Reading a minibinder interface on serine O-acetyltransferase

The surface this binder covers on bacterial serine O-acetyltransferase is built largely from helices and the loops beside them, with a mix of charged and hydrophobic side chains. The binder is a 65-residue protein with three helices.

Target sequence: MILSLSEDKLIEYIVKQLNNFFPDKQIELTEDIKESFKLSLSRLEYCFGFIKNSAYNKEGIVTFDHLHTDQYLQFIYFWANTHWRMGYDENFSKKLGNLHRYLSGMFLSYKCALPDIFFIFHSVGTVIGNATYDNFLVISQSVTINTGDIIENIRRPILGKGLYLGTHAKIIGNQTVGDYVSIGVEATSYNNDVPSNSTIIRNEGKDIQRKRKSSSCYAQRFFNVDIQEYNYTKDMYIQKLLNRK

Starting binder: GHVYTDEEKREIRKRARELAKKYGLLDKVVTITENFEELAEKKPSKEEVEEIFKALEEYLKKNAQ

Predicted complex (target, then binder):
């Protein structure tokens, strides 16, 4: 991975921003912070490796530019989330999360479990609630995904792999959205299940849902692998332990 | 089932981190801790959580080689 700042300089850069925005208590650079930082860079490198954009990934070499706003914001989320998941000091994660909100003009909690592979661009006005997310998620600006209810021990909505949300698209409710769904500009999925391979288009003030006959979904354009053929295996043993099956 | 407080959930995440470190598998800590947030929503007994950590340690030990 090519960094626009060395690791040590990037940590210092972000900590200076945190201390400037939140001057209540100077952040000391602890081993906990260094550890969560390195894991967050690994998460970022993994994610960026799938993005079909030469600013993120050029010929299999991931690039991170701290002056590229979407890249920087994605790293800040990873670091805030990773630090919190490791059980380290939550105030550090809160400061990163608030820095993220102030810089992006979006809402995304550091506790939100985004998938390992996602692409958020132009973020302004986007609200990402707690939901059950899957890989190859693509979100543009001014998108809303609500925090739904917990039903059958699963945080709703349930969102399948390869979900695309265009400008001002919305998902509101407790529904299940299948794999490879594309929600177009200003279109809304409102509290009704959406089958896999569906497209929702806003036309003449109405949301029109139809099942695609083509295999290609909108999310595919943003990734350098065939997202329908790519075998993503999270650690299935851990998943089974948590489901107690 | 037992309803877990935020502090109890943090302690579970710390425990998962320490277990992954013990076997040199710190890169698995994010996946492990994600799964424990979902687990807490199922309200397992404390005994069930202990059995899960016992099984997890055996898995991590095997994978540490």
């Amino acid at each position: 991975m090519i960094l626009s700042l060395s690791e040590d300089k990037l940590i210092e850069y972000i900590v200076k921003q945190l201390n400037n925005f939140f001057p209540d208590k100077q952040i000391e650079l602890t081993e906990d912070i260094k550890e969560s930082f390195k894991l967050s860079l690994s998460r970022l490198e993994y994610c960026f490796g799938f993005i079909k954009n030469s600013a993120y990934n050029k010929e299999g070499i991931v690039t991170f530019d701290h002056l590229h706003t979407d890249q920087y914001l994605q790293f800040i989320y990873f670091w805030a989330n990773t630090h919190w998941r490791m059980g380290y000091d939550e105030n550090f994660s809160k400061k990163l999360g608030n820095l993220h909100r102030y810089l992006s003009g979006m809402f995304l909690s550091y506790k939100c479990a985004l998938p390992d592979i996602f692409f958020i661009f132009h973020s302004v006005g986007t609200v990402i609630g707690n939901a059950t997310y899957d890989n190859f998620l693509v979100i543009s600006q001014s998108v809303t995904i609500n925090t739904g209810d917990i039903i059958e021990n699963i945080r709703r909505p349930i969102l399948g792999k390869g979900l695309y949300l265009g400008t001002h698209a919305k998902i509101i409710g407790n529904q299940t959205v299948g794999d490879y769904v594309s929600i177009g500009v200003e279109a809304t999925s409102y509290n009704n299940d959406v089958p896999s391979n569906s497209t929702i288009i806003r036309n003449e003030g109405k949301d029109i849902q139809r099942k695609r006959k083509s295999s290609s979904c909108y999310a595919q354009r943003f990734f350098n692998v065939d997202i329908q053929e790519y075998n993503y295996t999270k650690d299935m043993y851990i998943q089974k332990l948590l489901n107690r099956k | 089932g037992h309803v877990y407080t935020d502090e109890e959930k943090r302690e579970i995440r710390k425990r998962a981190r320490e277990l992954a470190k013990k076997y040199g598998l710190l890169d698995k800590v994010v996946t492990i801790t994600e799964n424990f947030e979902e687990l807490a929503e199922k309200k397992p007994s404390k005994e069930e959580v202990e059995e899960i950590f016992k099984a997890l340690e055996e898995y991590l030990k095997k994978n540490a080689q």

All structures and outcomes here are computed rather than measured, with each model judged at its interface. Each mutant is made from, and compared with, the best design so far, called the reference.

1. What happens when R10H in the binder's first helix is paired with I52A in its third? Result: a large predicted gain, and this mutant becomes the reference. His10 still rests against target Gly87 but lacks arginine's hydrogen bond to that backbone, while Ala52 gives up only a faint touch on target Leu241. Binder Arg17 and Thr33 gain hydrogen bonds to the backbones of target Gly87 and Arg85, though some packing elsewhere is lost. The binder may sit better on this stretch, but neither edit can be credited alone.

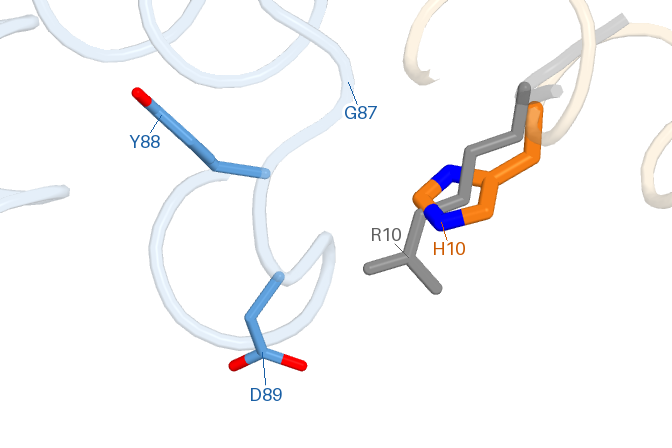
R10H beside target Gly87, Tyr88 and Asp89, with the old side chain gray, the new one orange and target residues blue. Each close-up shows one of several predicted models, with close polar atoms joined by dashes; the discussion ignores those that don't recur across predictions.

2. How does F36L, in the second helix, fare? Result: predicted affinity increases, and the edit is carried forward. In the reference, Phe36 has no lasting contact with the target, whereas Leu36 packs against target Leu242. Binder Lys28, Thr31 and Ile32 also settle onto target Ile238, suggesting that the smaller hydrophobic side chain lets the helices fit together better.

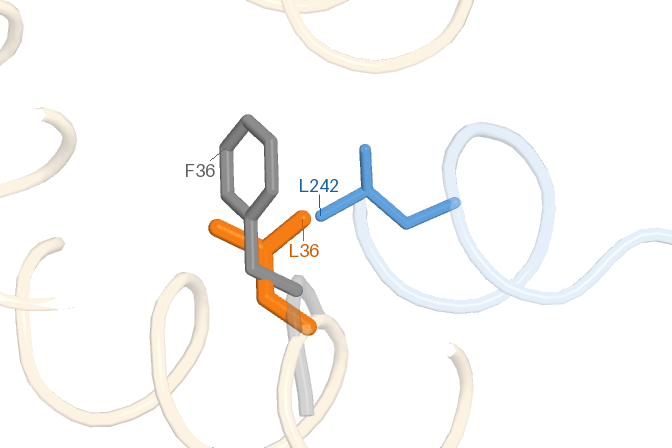
F36L beside target Leu242.

3. What does a polar amide do at binder position 39, with L39Q? Result: a large predicted loss. The backbone of Leu39 hydrogen-bonds to target Asn243, but Gln39 only grazes that residue and target Gln239. Binder Asn35 and Lys42 lose contacts too, so leucine may help position this part of the second helix.

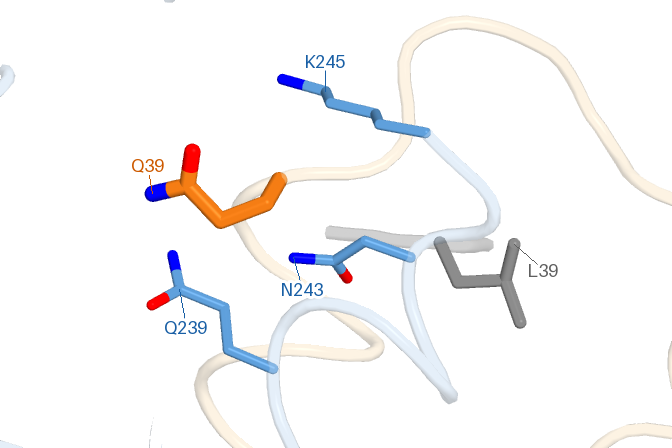
L39Q near target Gln239, Asn243 and Lys245, with the old binder laid onto the new pose.

4. What follows from R13V in the first helix? Result: it is predicted to impair binding severely. Arg13 lies along target Trp84 and Arg85 and hydrogen-bonds to the Trp84 backbone. Short, branched valine cannot form that bond and only brushes the surface, which probably explains the loss.

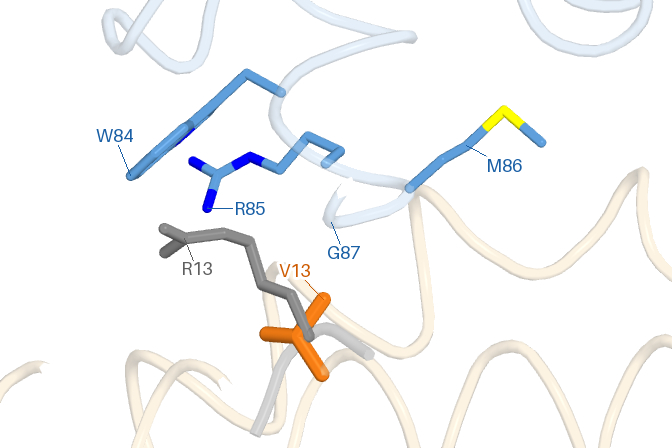
R13V beside target Trp84, Arg85, Met86 and Gly87.

5. How do two glutamines fare, H10Q in the first helix and V30Q in the second? Result: predicted affinity decreases sharply. In the reference, His10 meets target Gly87, and Val30 sits against target Arg43 and Arg85. The mutant cannot be placed reliably on the target, so its contacts are unknown, and either edit or both could be responsible.

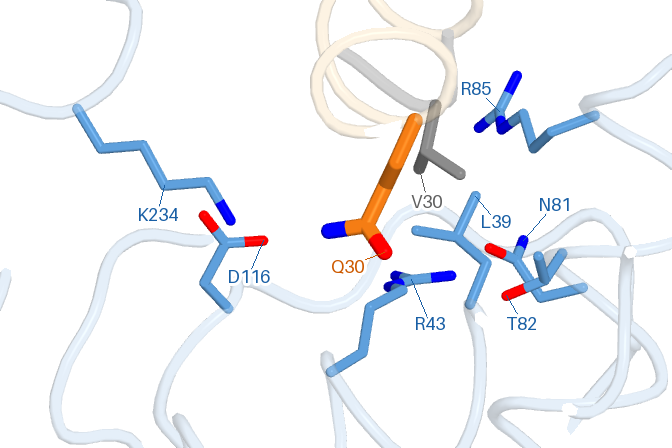
V30Q laid onto the reference pose, near target residues including Arg43, Thr82 and Arg85.

6. What if N35G removes a side chain from the middle of the second helix? Result: predicted binding is essentially unchanged, and the reference stays. Asn35 contacts target Gln239, Leu242 and Asn243, with hydrogen bonds to the last, while glycine just skims Leu242. The contacts do not explain why this costs so little.

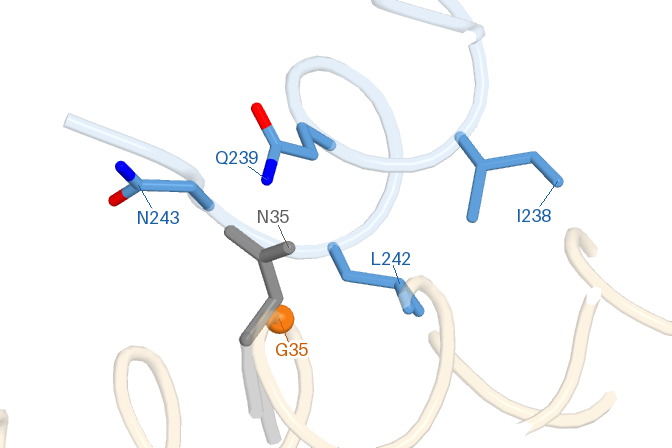
N35G beside target Ile238, Gln239, Leu242 and Asn243.

7. What comes of adding negative charge to the second helix with N35D and K42E? Result: the pair is predicted to diminish binding greatly. Both original residues hydrogen-bond to target Asn243, and Lys42 also leans on target Asn153. The mutant has no dependable modelled position. Glutamate cannot donate lysine's hydrogen bond to the target backbone, which may contribute, but the two edits cannot be separated.

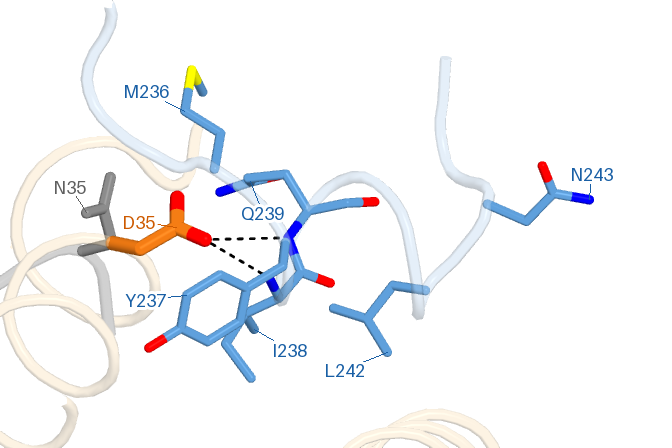
N35D near target residues including Gln239, Leu242 and Asn243.

8. How does the third helix respond to Y59M? Result: a predicted loss. Methionine touches the same target residues as tyrosine, namely Tyr237, Ile238 and Leu241, yet the backbones of binder Asn35 and Leu39 lose their hydrogen bonds to target Asn243. A broad, rigid ring may brace the binder on this hydrophobic patch better than a flexible chain does.

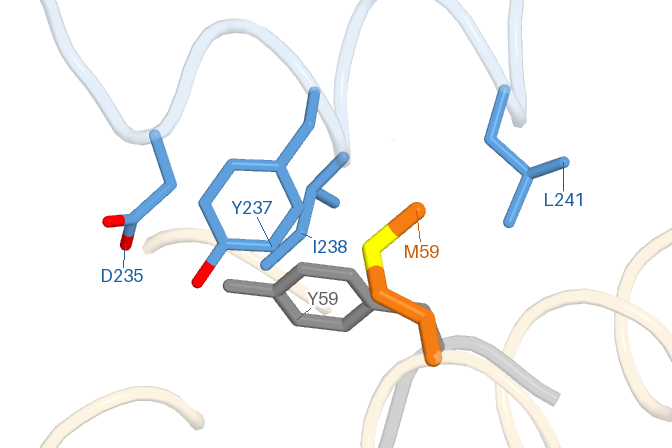
Y59M beside target Asp235, Tyr237, Ile238 and Leu241.

9. What does K42I do near the end of the second helix? Result: predicted affinity decreases. Isoleucine keeps the contact with target Asn153 and adds target Arg244, but loses lysine's hydrogen bond to the backbone of target Asn243. The binder shifts, and its Lys28 loses a salt bridge to target Asp235. The new packing apparently does not repay these losses.

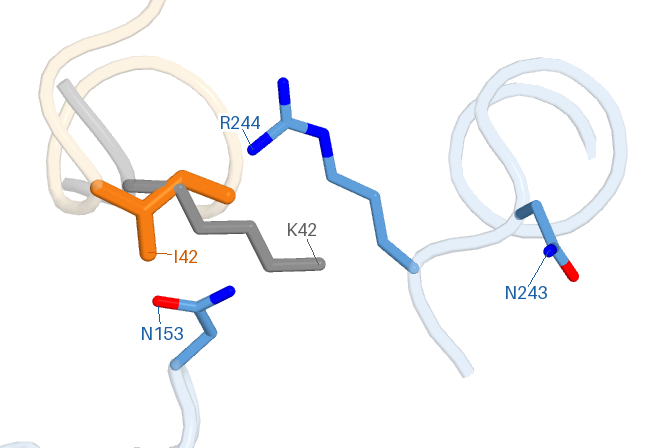
K42I beside target Asn153, Asn243 and Arg244.

10. What about a small polar side chain in the second helix, with L39S? Result: this is predicted to impair binding heavily. The backbone hydrogen bond to target Asn243 disappears, and Ser39 keeps no stable contact. As with glutamine here, binder Asn35 comes away from target Leu242, again suggesting that leucine supports the local fit.

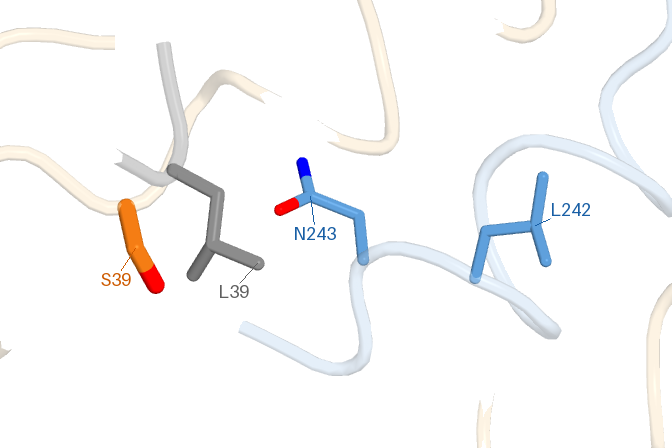
L39S beside target Leu242 and Asn243.

11. What happens when E37K reverses a charge on the second helix? Result: a large predicted loss. Glu37 only lightly touches target Trp84 and Arg85, yet the lysine mutant yields no trustworthy arrangement of the complex. Charges act at a distance, so repulsion from target Arg85 is a plausible cause.

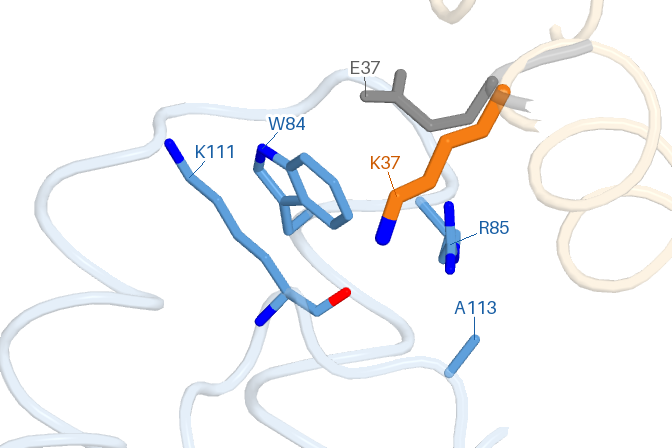
E37K laid onto the reference pose, near target Trp84, Arg85, Lys111 and Ala113.

12. How does E41M fare, one turn further along? Result: it is predicted to boost binding, and this mutant becomes the reference. Glu41 hardly reaches target Ile150, while methionine nestles against target Ile150, Ile154 and Arg155. A long nonpolar chain probably suits those isoleucines better than a carboxylate does. Binder Glu37 also gains a salt bridge to target Arg155.

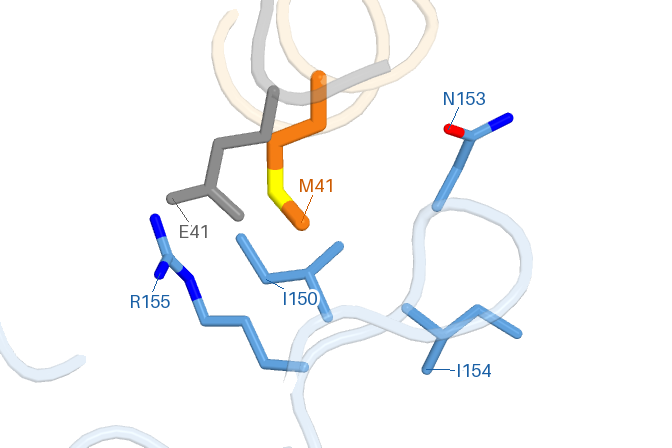
E41M beside target Ile150, Asn153, Ile154 and Arg155.

13. What does a large aromatic ring do in the first helix, with R13W? Result: predicted affinity decreases. Tryptophan preserves arginine's packing against target Trp84 and Arg85 but not its hydrogen bond to the Trp84 backbone. Contacts elsewhere rearrange, and the salt bridge from binder Glu37 to target Arg155 is lost. Bulk alone seems insufficient here.

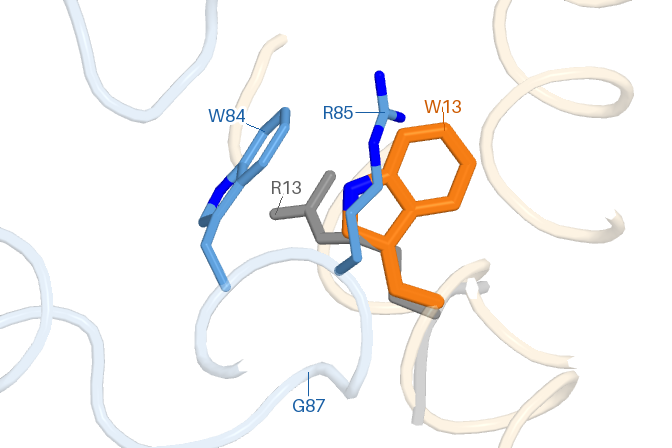
R13W beside target Trp84, Arg85 and Gly87.

14. What if R13S shrinks one binder side chain while L39F enlarges another? Result: a steep predicted loss. Arg13 holds target Trp84 and Arg85 in the reference, where binder Leu39 just grazes target Leu242, and the mutant's placement is too uncertain to show new contacts. The loss fits the other replacements of Arg13, but phenylalanine's share is unknown.

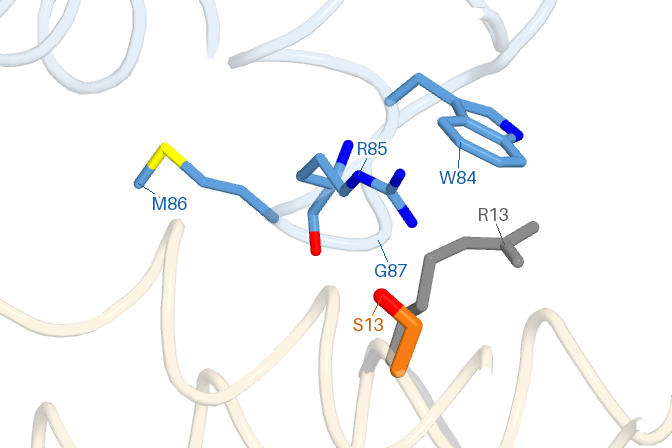
R13S laid onto the reference pose, near target Trp84, Arg85, Met86 and Gly87.

15. What is the effect of E34D, which shortens an acidic side chain in the second helix? Result: it is predicted to diminish binding strongly. Glu34 lies against target Arg85, while the aspartate mutant finds no convincing position. The charge is unchanged, so shorter reach or aspartate's weaker preference for helices may be responsible.

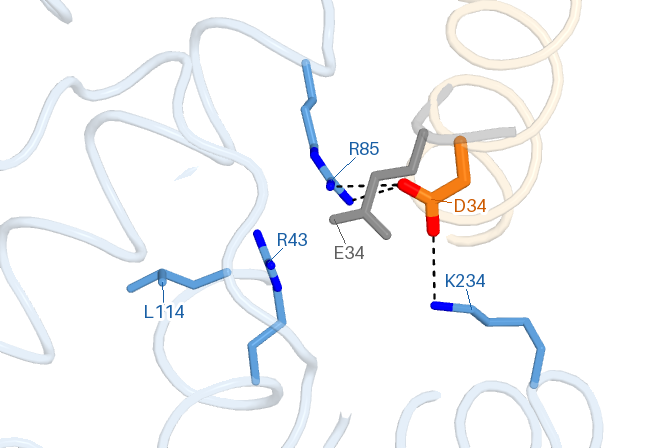
E34D near target Arg43, Arg85, Leu114 and Lys234.

16. How do T31N and K42L act together on the second helix? Result: a predicted loss. Thr31 hydrogen-bonds to target Asp235 and touches target Ile238, whereas Asn31 merely brushes target Lys234. Leu42 keeps lysine's contact with target Asn153 and adds target Leu242 and Lys245, but binder Lys28 and Ile32 leave Ile238. A looser hold around Ile238 may be the cost, though neither edit is tested alone.

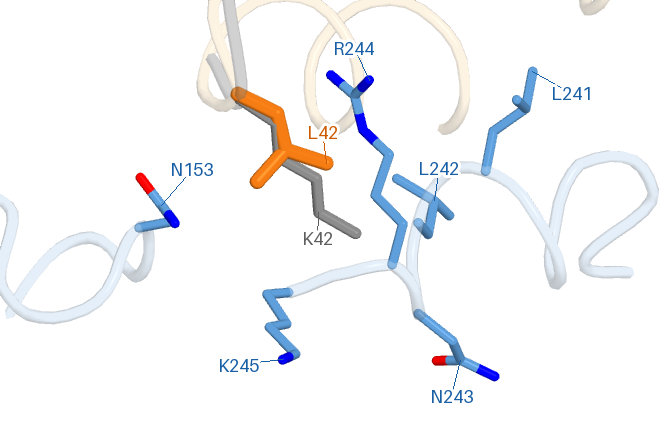
K42L near target residues including Asn153, Leu242 and Lys245.

The best design overall is mutant 12, which carries R10H, F36L, E41M and I52A. It shows a large predicted gain over the start, and its interface is modelled with confidence.

Final binder: GHVYTDEEKHEIRKRARELAKKYGLLDKVVTITENLEELAMKKPSKEEVEEAFKALEEYLKKNAQ

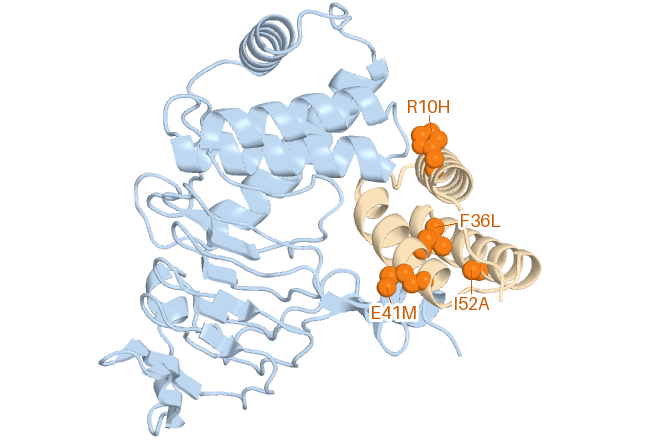
The final complex, with the target pale blue, the binder pale orange and side chains that differ from the start as orange spheres.

The predictions favor a binder that hydrogen-bonds to the target backbone from Trp84 to Gly87, using binder Arg13, Arg17 and Thr33. Of these only position 13 is varied, and it appears to need both reach and a hydrogen-bond donor. Glutamates are favored at binder positions 34 and 37, near target Arg85, with Glu37 also pairing with target Arg155.

On the hydrophobic patches, the predictions favor binder Leu36 against target Leu242, Met41 against target Ile150 and Ile154, and aromatic Tyr59 against target Tyr237, Ile238 and Leu241. They also favor keeping binder Leu39 and Lys42, while position 35 tolerates glycine. In the binder, they argue against shortening the side chain at 13 or 34, a positive charge at 37, a polar residue at 39, and trading the lysine at 42 for a hydrophobic residue.